# Fitting a nanobody to a plasmid stabilization protein

The surface we are covering combines an exposed strand with neighbouring helices, where hydrophobic side chains lie among lysines. It belongs to a plasmid stabilization protein from Sphingobacteriaceae.

Here is the target: MDYGLYFLDEVKSDIREAKDLYKTQKPGLEKRFAQEIKKSILKLQNHPKSYEIRYKNIRSVFTEVFPYAIHFFIDDKLKQVVIIAILHQSRNQNINQDR

And here is the starting nanobody: EVQLVESGGGLVQAGGSLRLSCVASGIDFDMYFMAWYRQPPGNERDWVATIYDELTYYADSVKGRFTVSRDNAKNTLYLQMNSLEPEDTATYYCWDKQNIIWGQGTLVTVSS

Folding the sequences together gives this model.
Amino acid sequence: MDYGLYFLDEVKSDIREAKDLYKTQKPGLEKRFAQEIKKSILKLQNHPKSYEIRYKNIRSVFTEVFPYAIHFFIDDKLKQVVIIAILHQSRNQNINQDR
Amino acid sequence: EVQLVESGGGLVQAGGSLRLSCVASGIDFDMYFMAWYRQPPGNERDWVATIYDELTYYADSVKGRFTVSRDNAKNTLYLQMNSLEPEDTATYYCWDKQNIIWGQGTLVTVSS
């Protein structure tokens, strides 16, 4: 675990949109979503290269409970895992190309 | 303009504790994504800890000993450093993603 974490600006909006959606469905559900995101990022940080490359150098990990994927790449020069997007799995490919 | 000013560094014996502060100032400052880095003498800058919203992450070498936190009302990021070791000797820098800026650094020296 010698990789730092870097989040692109768009990820803040990704998380806020999902949290707002789940809070509207049921108060408290947004907190469970946030906990699942934390758990998934910790898992990918332990072994980031074990996740398959989906598009160019971008890799993905899927959350277990919520239908979301965390998209990232590894910058070996800067020793960082760069989180690009956290999206509902129905929206994955188009936003990756824009980021 | 946005500025980061670190403080709280100093000389401490091994096993001791220090709390570093990083005070941010500027228009519309947001402490959503910040980090601590350190630069040991004669070495490159290494990542120490990150705070992103309510999430915190640590380098293996400091996990369990260091805690990053923030106080949004005071625009201040903290690094609580416990069980300090001589290998923790470095200049510590805070970094802010929103404005892509570094602080000036605060020196921590841990003597054995």

None of these binders has been made or assayed; structures and outcomes alike are computed. Numbering runs sequentially along each chain, without an antibody scheme. Mutations are always in the nanobody, and the residues they touch are the target's. Each design is compared with its parent, the best design so far.

## 1. F33M+Y52W

We begin with F33 in CDR1, which rests on target Y6 and F7, and Y52 in CDR2, which touches F7 and hydrogen-bonds to the K12 backbone. My guess, from the prediction, is that F33M+Y52W weakens binding. No reliable pose emerges, so I cannot blame either mutation.

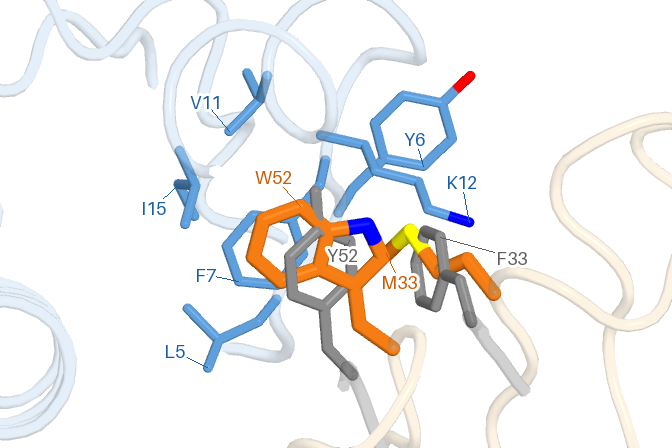
Y52W and F33M near target Y6, F7 and K12, with old side chains gray, new ones orange and target residues blue. In every panel, a dashed line is a polar contact in that particular model; the discussion ignores those that don't recur across predictions.

## 2. Y32A+L55Y

Y32 in CDR1 lies against target K12, and L55 in CDR2 against K38. What Y32A+L55Y is predicted to do to binding is weaken it. The pose is uncertain, leaving no contacts to explain why. We keep the starting design.

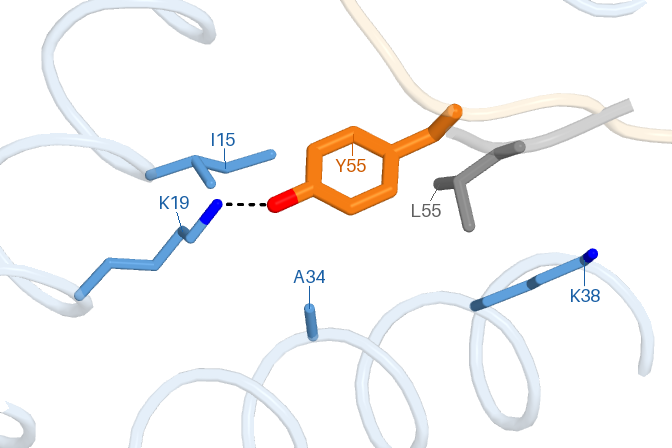
L55Y near target I15, K19, A34 and K38.

## 3. Y32W+T50F+Y52L

Now Y32 and Y52, both beside target K12, change along with CDR2's T50, which grazes L5. With Y32W+T50F+Y52L, the binder likely ranks below the parent. Its placement is unresolved; the added bulk might crowd the interface, but that is conjecture.

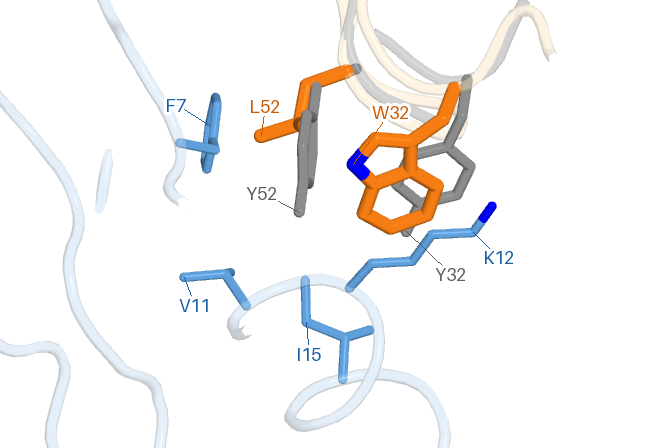
Y52L and Y32W, overlaid on the parent's pose, near target F7, V11, K12 and I15.

## 4. D30Y+D53S

D30 in CDR1 brushes target K12, and D53 in CDR2 brushes K19. As far as predicted binding goes, D30Y+D53S is detrimental. There is no dependable pose, though removing acids near lysines could cost electrostatic attraction.

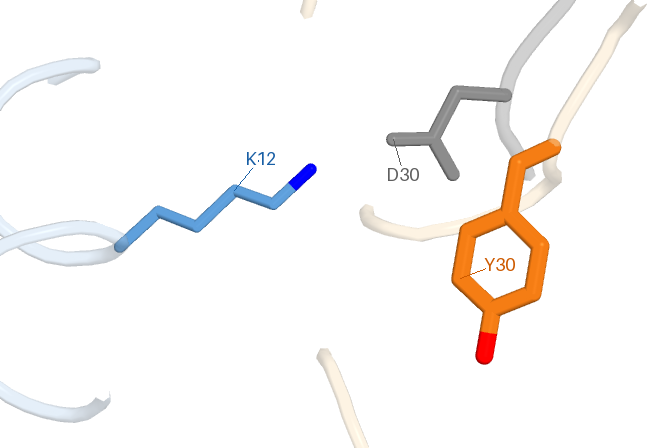
D30Y, overlaid on the parent's pose, near target K12.

## 5. Y52R+Y58H

Y52 sits on target F7, while Y58, also in CDR2, has no lasting contact. Against the parent, Y52R+Y58H is predicted to make a poorer binder. The complex is poorly defined. Arginine may be unwelcome between a hydrophobic ring and K12.

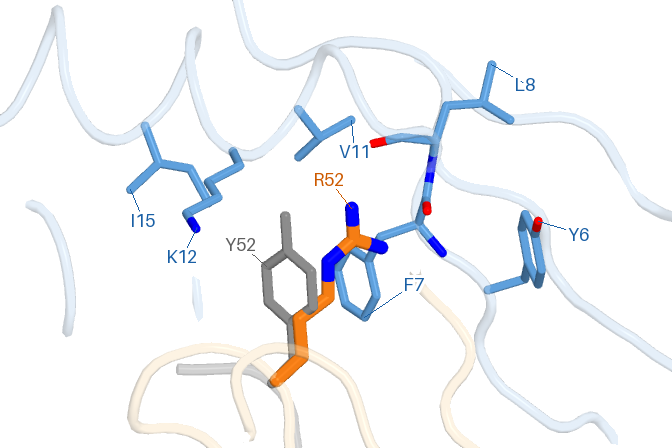
Y52R, overlaid on the parent's pose, near target F7, V11, K12 and I15.

## 6. D30Q+F33V+W95M

D30 skims target K12, while F33 and CDR3's W95 both lean on Y6. The D30Q+F33V+W95M variant shows reduced binding in the model. With no trustworthy pose, I can only suspect that stripping both rings from around Y6 hurts.

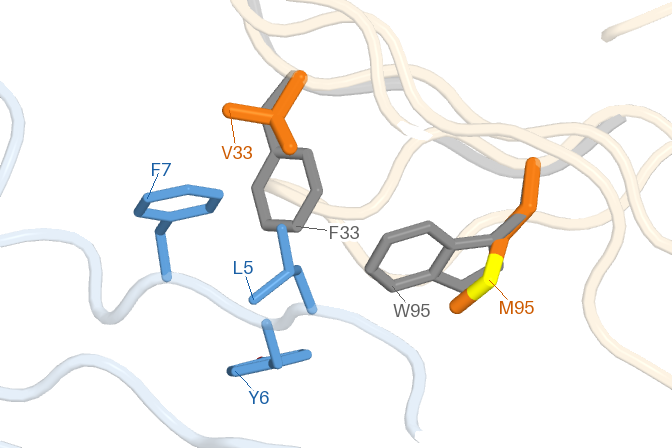
F33V and W95M, overlaid on the parent's pose, near target L5, Y6 and F7.

## 7. L55V+Y57K

L55 touches target K38, and Y57 in CDR2 covers L5, I41 and L42. I expect L55V+Y57K to weaken binding. The model settles on no arrangement, but burying lysine among hydrophobic side chains would plausibly be costly.

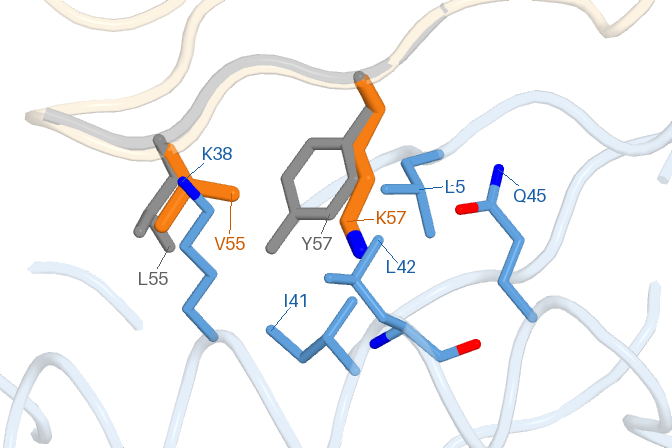
Y57K and L55V, overlaid on the parent's pose, near target L5, K38, I41 and L42.

## 8. Y32E+F33W+E54Y

Y32 meets target K12, F33 meets Y6 and F7, and CDR2's E54 forms a salt bridge with K19. The predicted effect of Y32E+F33W+E54Y is to weaken binding. The pose is doubtful, although tyrosine clearly cannot keep that charge pair. The starting design remains the parent.

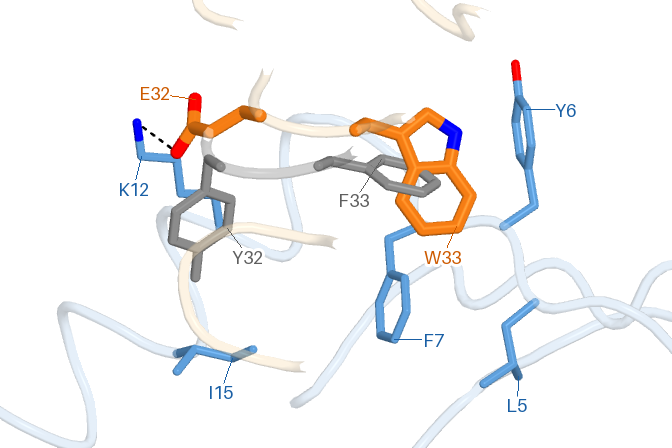
F33W and Y32E near target Y6, F7 and K12.

## 9. L55F+A59R

L55 rests on target K38, and A59 in CDR2 makes no consistent contact. With L55F+A59R, the binder likely ranks far above the parent. F55 spreads across A34, I37 and K38, while R59 only grazes M1 and D2. I suspect the ring covers the helix better, though the mutations are not separated. Both carry forward.

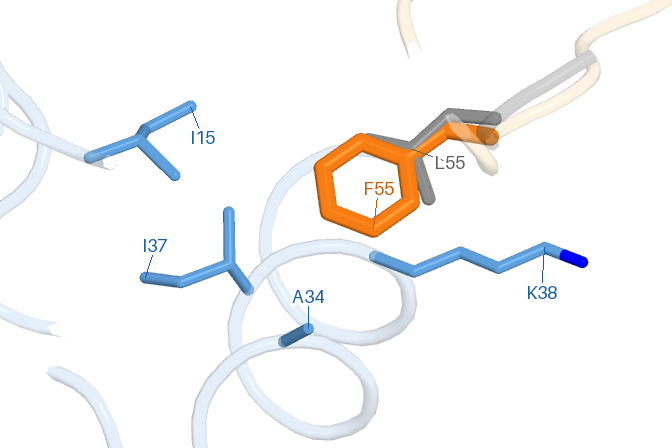
L55F near target I15, A34, I37 and K38.

## 10. Y52W+E54Y

In this parent, Y52 still holds target F7 and the K12 backbone, and E54 pairs with K19. For predicted binding, Y52W+E54Y is strongly detrimental. No convincing pose results. Losing the salt bridge is a possible cause, but E54Y never appears alone.

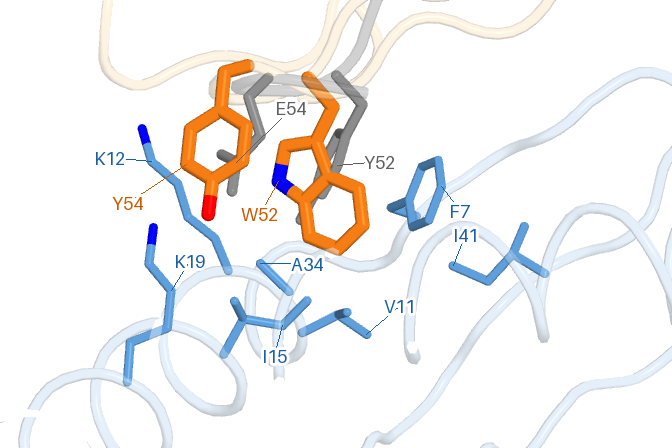
Y52W and E54Y near target F7, V11, K12, I15 and K19.

## 11. T56A+Y57H

T56 in CDR2 lightly touches target K38; Y57 covers L5, K38, I41 and L42. Against the parent, T56A+Y57H is predicted to leave a poorer binder. H57 gains a hydrogen bond to Q45 but loses K38, and Y52 exchanges its backbone bond for contact with L5 and I41. A smaller, more polar ring may suit this patch less well.

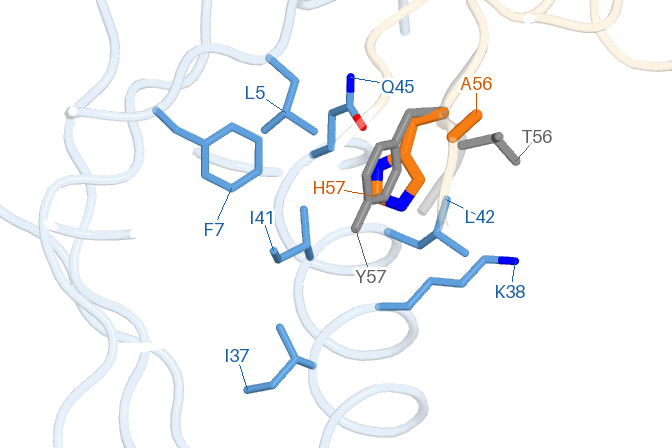
Y57H and T56A near target L5, K38, I41, L42 and Q45.

## 12. Y32D+Y52D+T56D

Y32 lies on target K12, Y52 on F7, and T56 just reaches K38. The Y32D+Y52D+T56D variant shows greatly reduced computed binding. Yet D32 forms a salt bridge with K12, and D56 with K38. Meanwhile D52 nearly loses F7, and the nanobody's D30 gives up its own bridge to K12. The new charge pairs apparently cannot repay those losses.

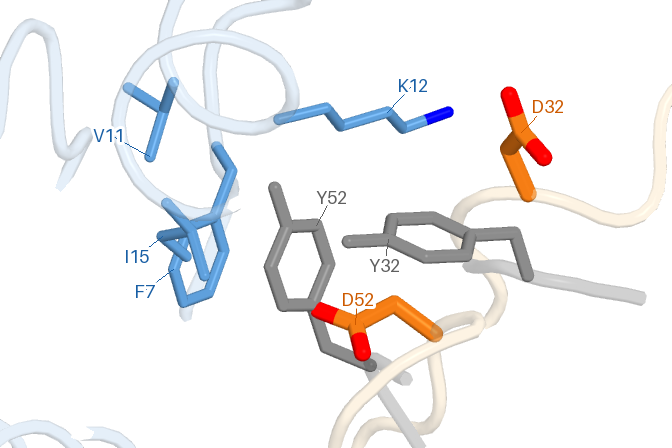
Y52D and Y32D near target F7, V11, K12 and I15.

## 13. T50L+W95V

T50 skims target L5, and W95 rests against Y6. My guess from the model is that T50L+W95V weakens binding greatly. Without a credible pose, crowding at position 50 and lost aromatic contact at 95 both remain possible.

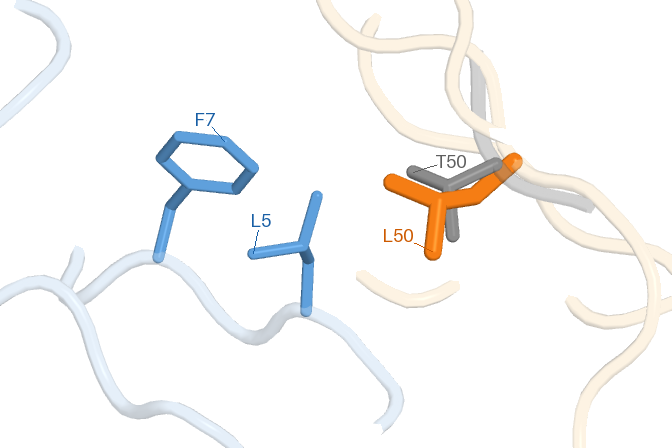
T50L, overlaid on the parent's pose, near target L5 and F7.

## 14. F33S+Y52W+Y57F

F33, Y52 and Y57 line the target's strand from L5 to F7, with Y57 also reaching K38, I41 and L42. What F33S+Y52W+Y57F does to predicted binding is strengthen it. S33 retains Y6 and F7, W52 covers F7, V11 and I15, and F57 adds F7. Nearby, T50 hydrogen-bonds to the L5 backbone.

Remember that Y52W also appears in designs 1 and 10, so context seems to matter. Perhaps serine makes room for tryptophan, but no mutation is isolated. This becomes the parent.

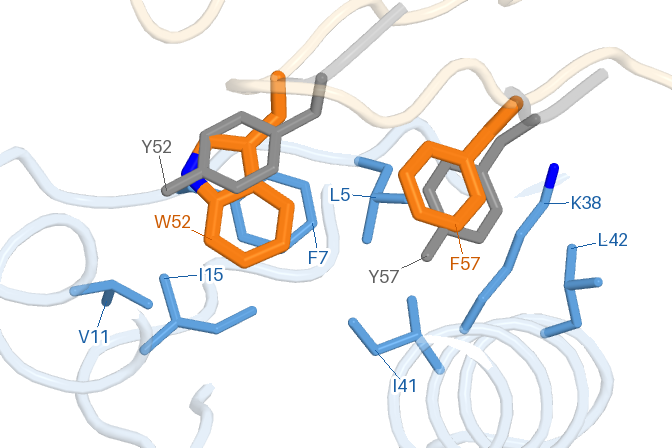
Y57F and Y52W near target L5, F7, V11, I15 and I41.

## 15. F55Y+F57P

F55 now touches target I15, A34 and K38, while F57 spans L5, F7, K38, I41 and L42. With F55Y+F57P, the binder likely ranks far below the parent. Y55 stays well engaged, but P57 keeps only L5, and T56 loses a backbone hydrogen bond to K38. Proline probably uncovers the hydrophobic patch and may distort the loop.

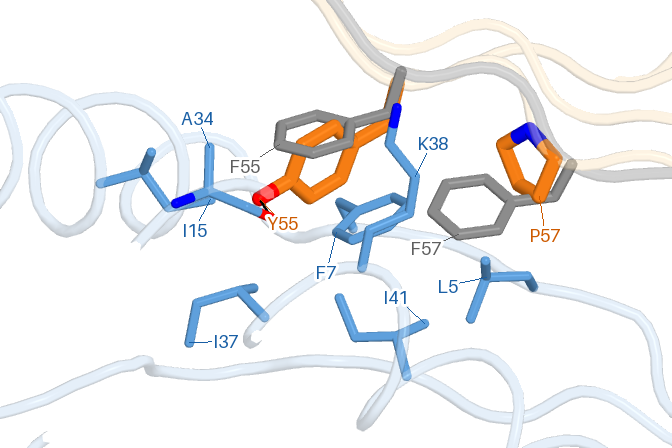
F55Y and F57P near target L5, F7, I15, K38 and I41.

## 16. D53E+R59A

D53 makes glancing contact with target I15, as R59 does with D2. As far as modelled binding goes, D53E+R59A is beneficial. E53 lies along K12 and forms a salt bridge with R16, while A59 stays peripheral. Glutamate's extra reach is the likely reason, though not separately tested, and the arginine seems dispensable. We carry both forward.

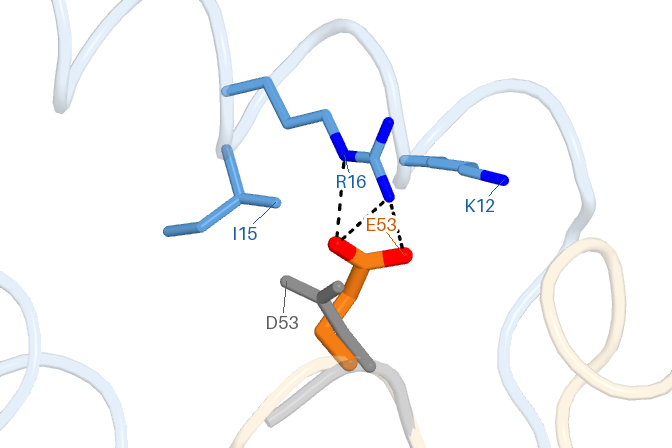
D53E near target K12, I15 and R16.

## 17. Y32R+S33G

Y32 now rests on target D9, and S33 on Y6 and F7. Against the parent, Y32R+S33G is predicted to give a poorer binder. R32 brings positive charge close to K12, and G33 loses hold of the strand. Either could outweigh the salt bridge that E53 gains with K12.

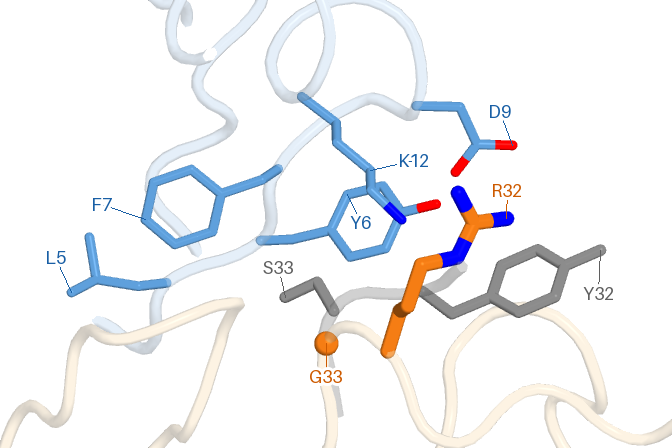
Y32R and S33G near target Y6, F7, D9 and K12.

## What this target wants

The best design is number 16, predicted to bind far better than the start, with a confidently modelled interface. It carries F33S+Y52W+D53E+L55F+Y57F.

Here is its sequence: EVQLVESGGGLVQAGGSLRLSCVASGIDFDMYSMAWYRQPPGNERDWVATIWEEFTFYADSVKGRFTVSRDNAKNTLYLQMNSLEPEDTATYYCWDKQNIIWGQGTLVTVSS

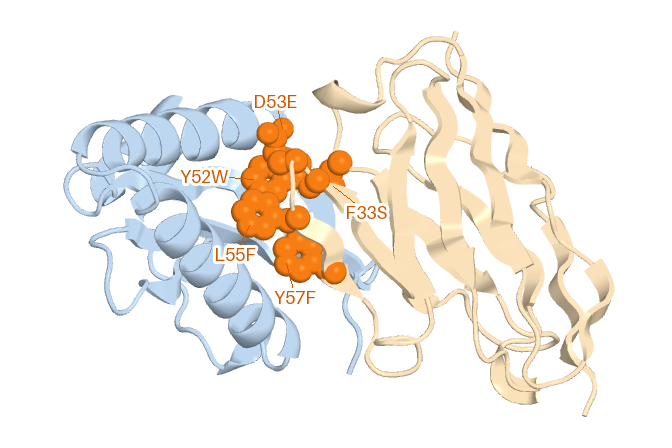
The final complex, with the target pale blue, the binder pale orange and side chains that differ from the start as orange spheres.

The predictions favor an aromatic centre in CDR2: W52 over target F7, V11 and I15, F55 against I15, A34 and K38, and F57 across L5, I41 and L42. Beside these rings they favor small polar residues, with S33 against Y6 and F7 and T50 bonded to the L5 backbone. The framework's W47 and Y37 extend the interface to target Y3 and Q80.

Around the rim, they favor complementary charges: the nanobody's D30, E53, E54 and K97 pair with target K12, R16, K19 and D9, respectively.

They disfavor designs that put charge at 52 or 57, proline at 57, bulk at 50 or arginine near target K12, and those that give up Y32, E54 or W95. Because mutations always come in groups here, each warning is an inference. Overall, the predictions favor covering the hydrophobic centre and keeping salt bridges at its edge.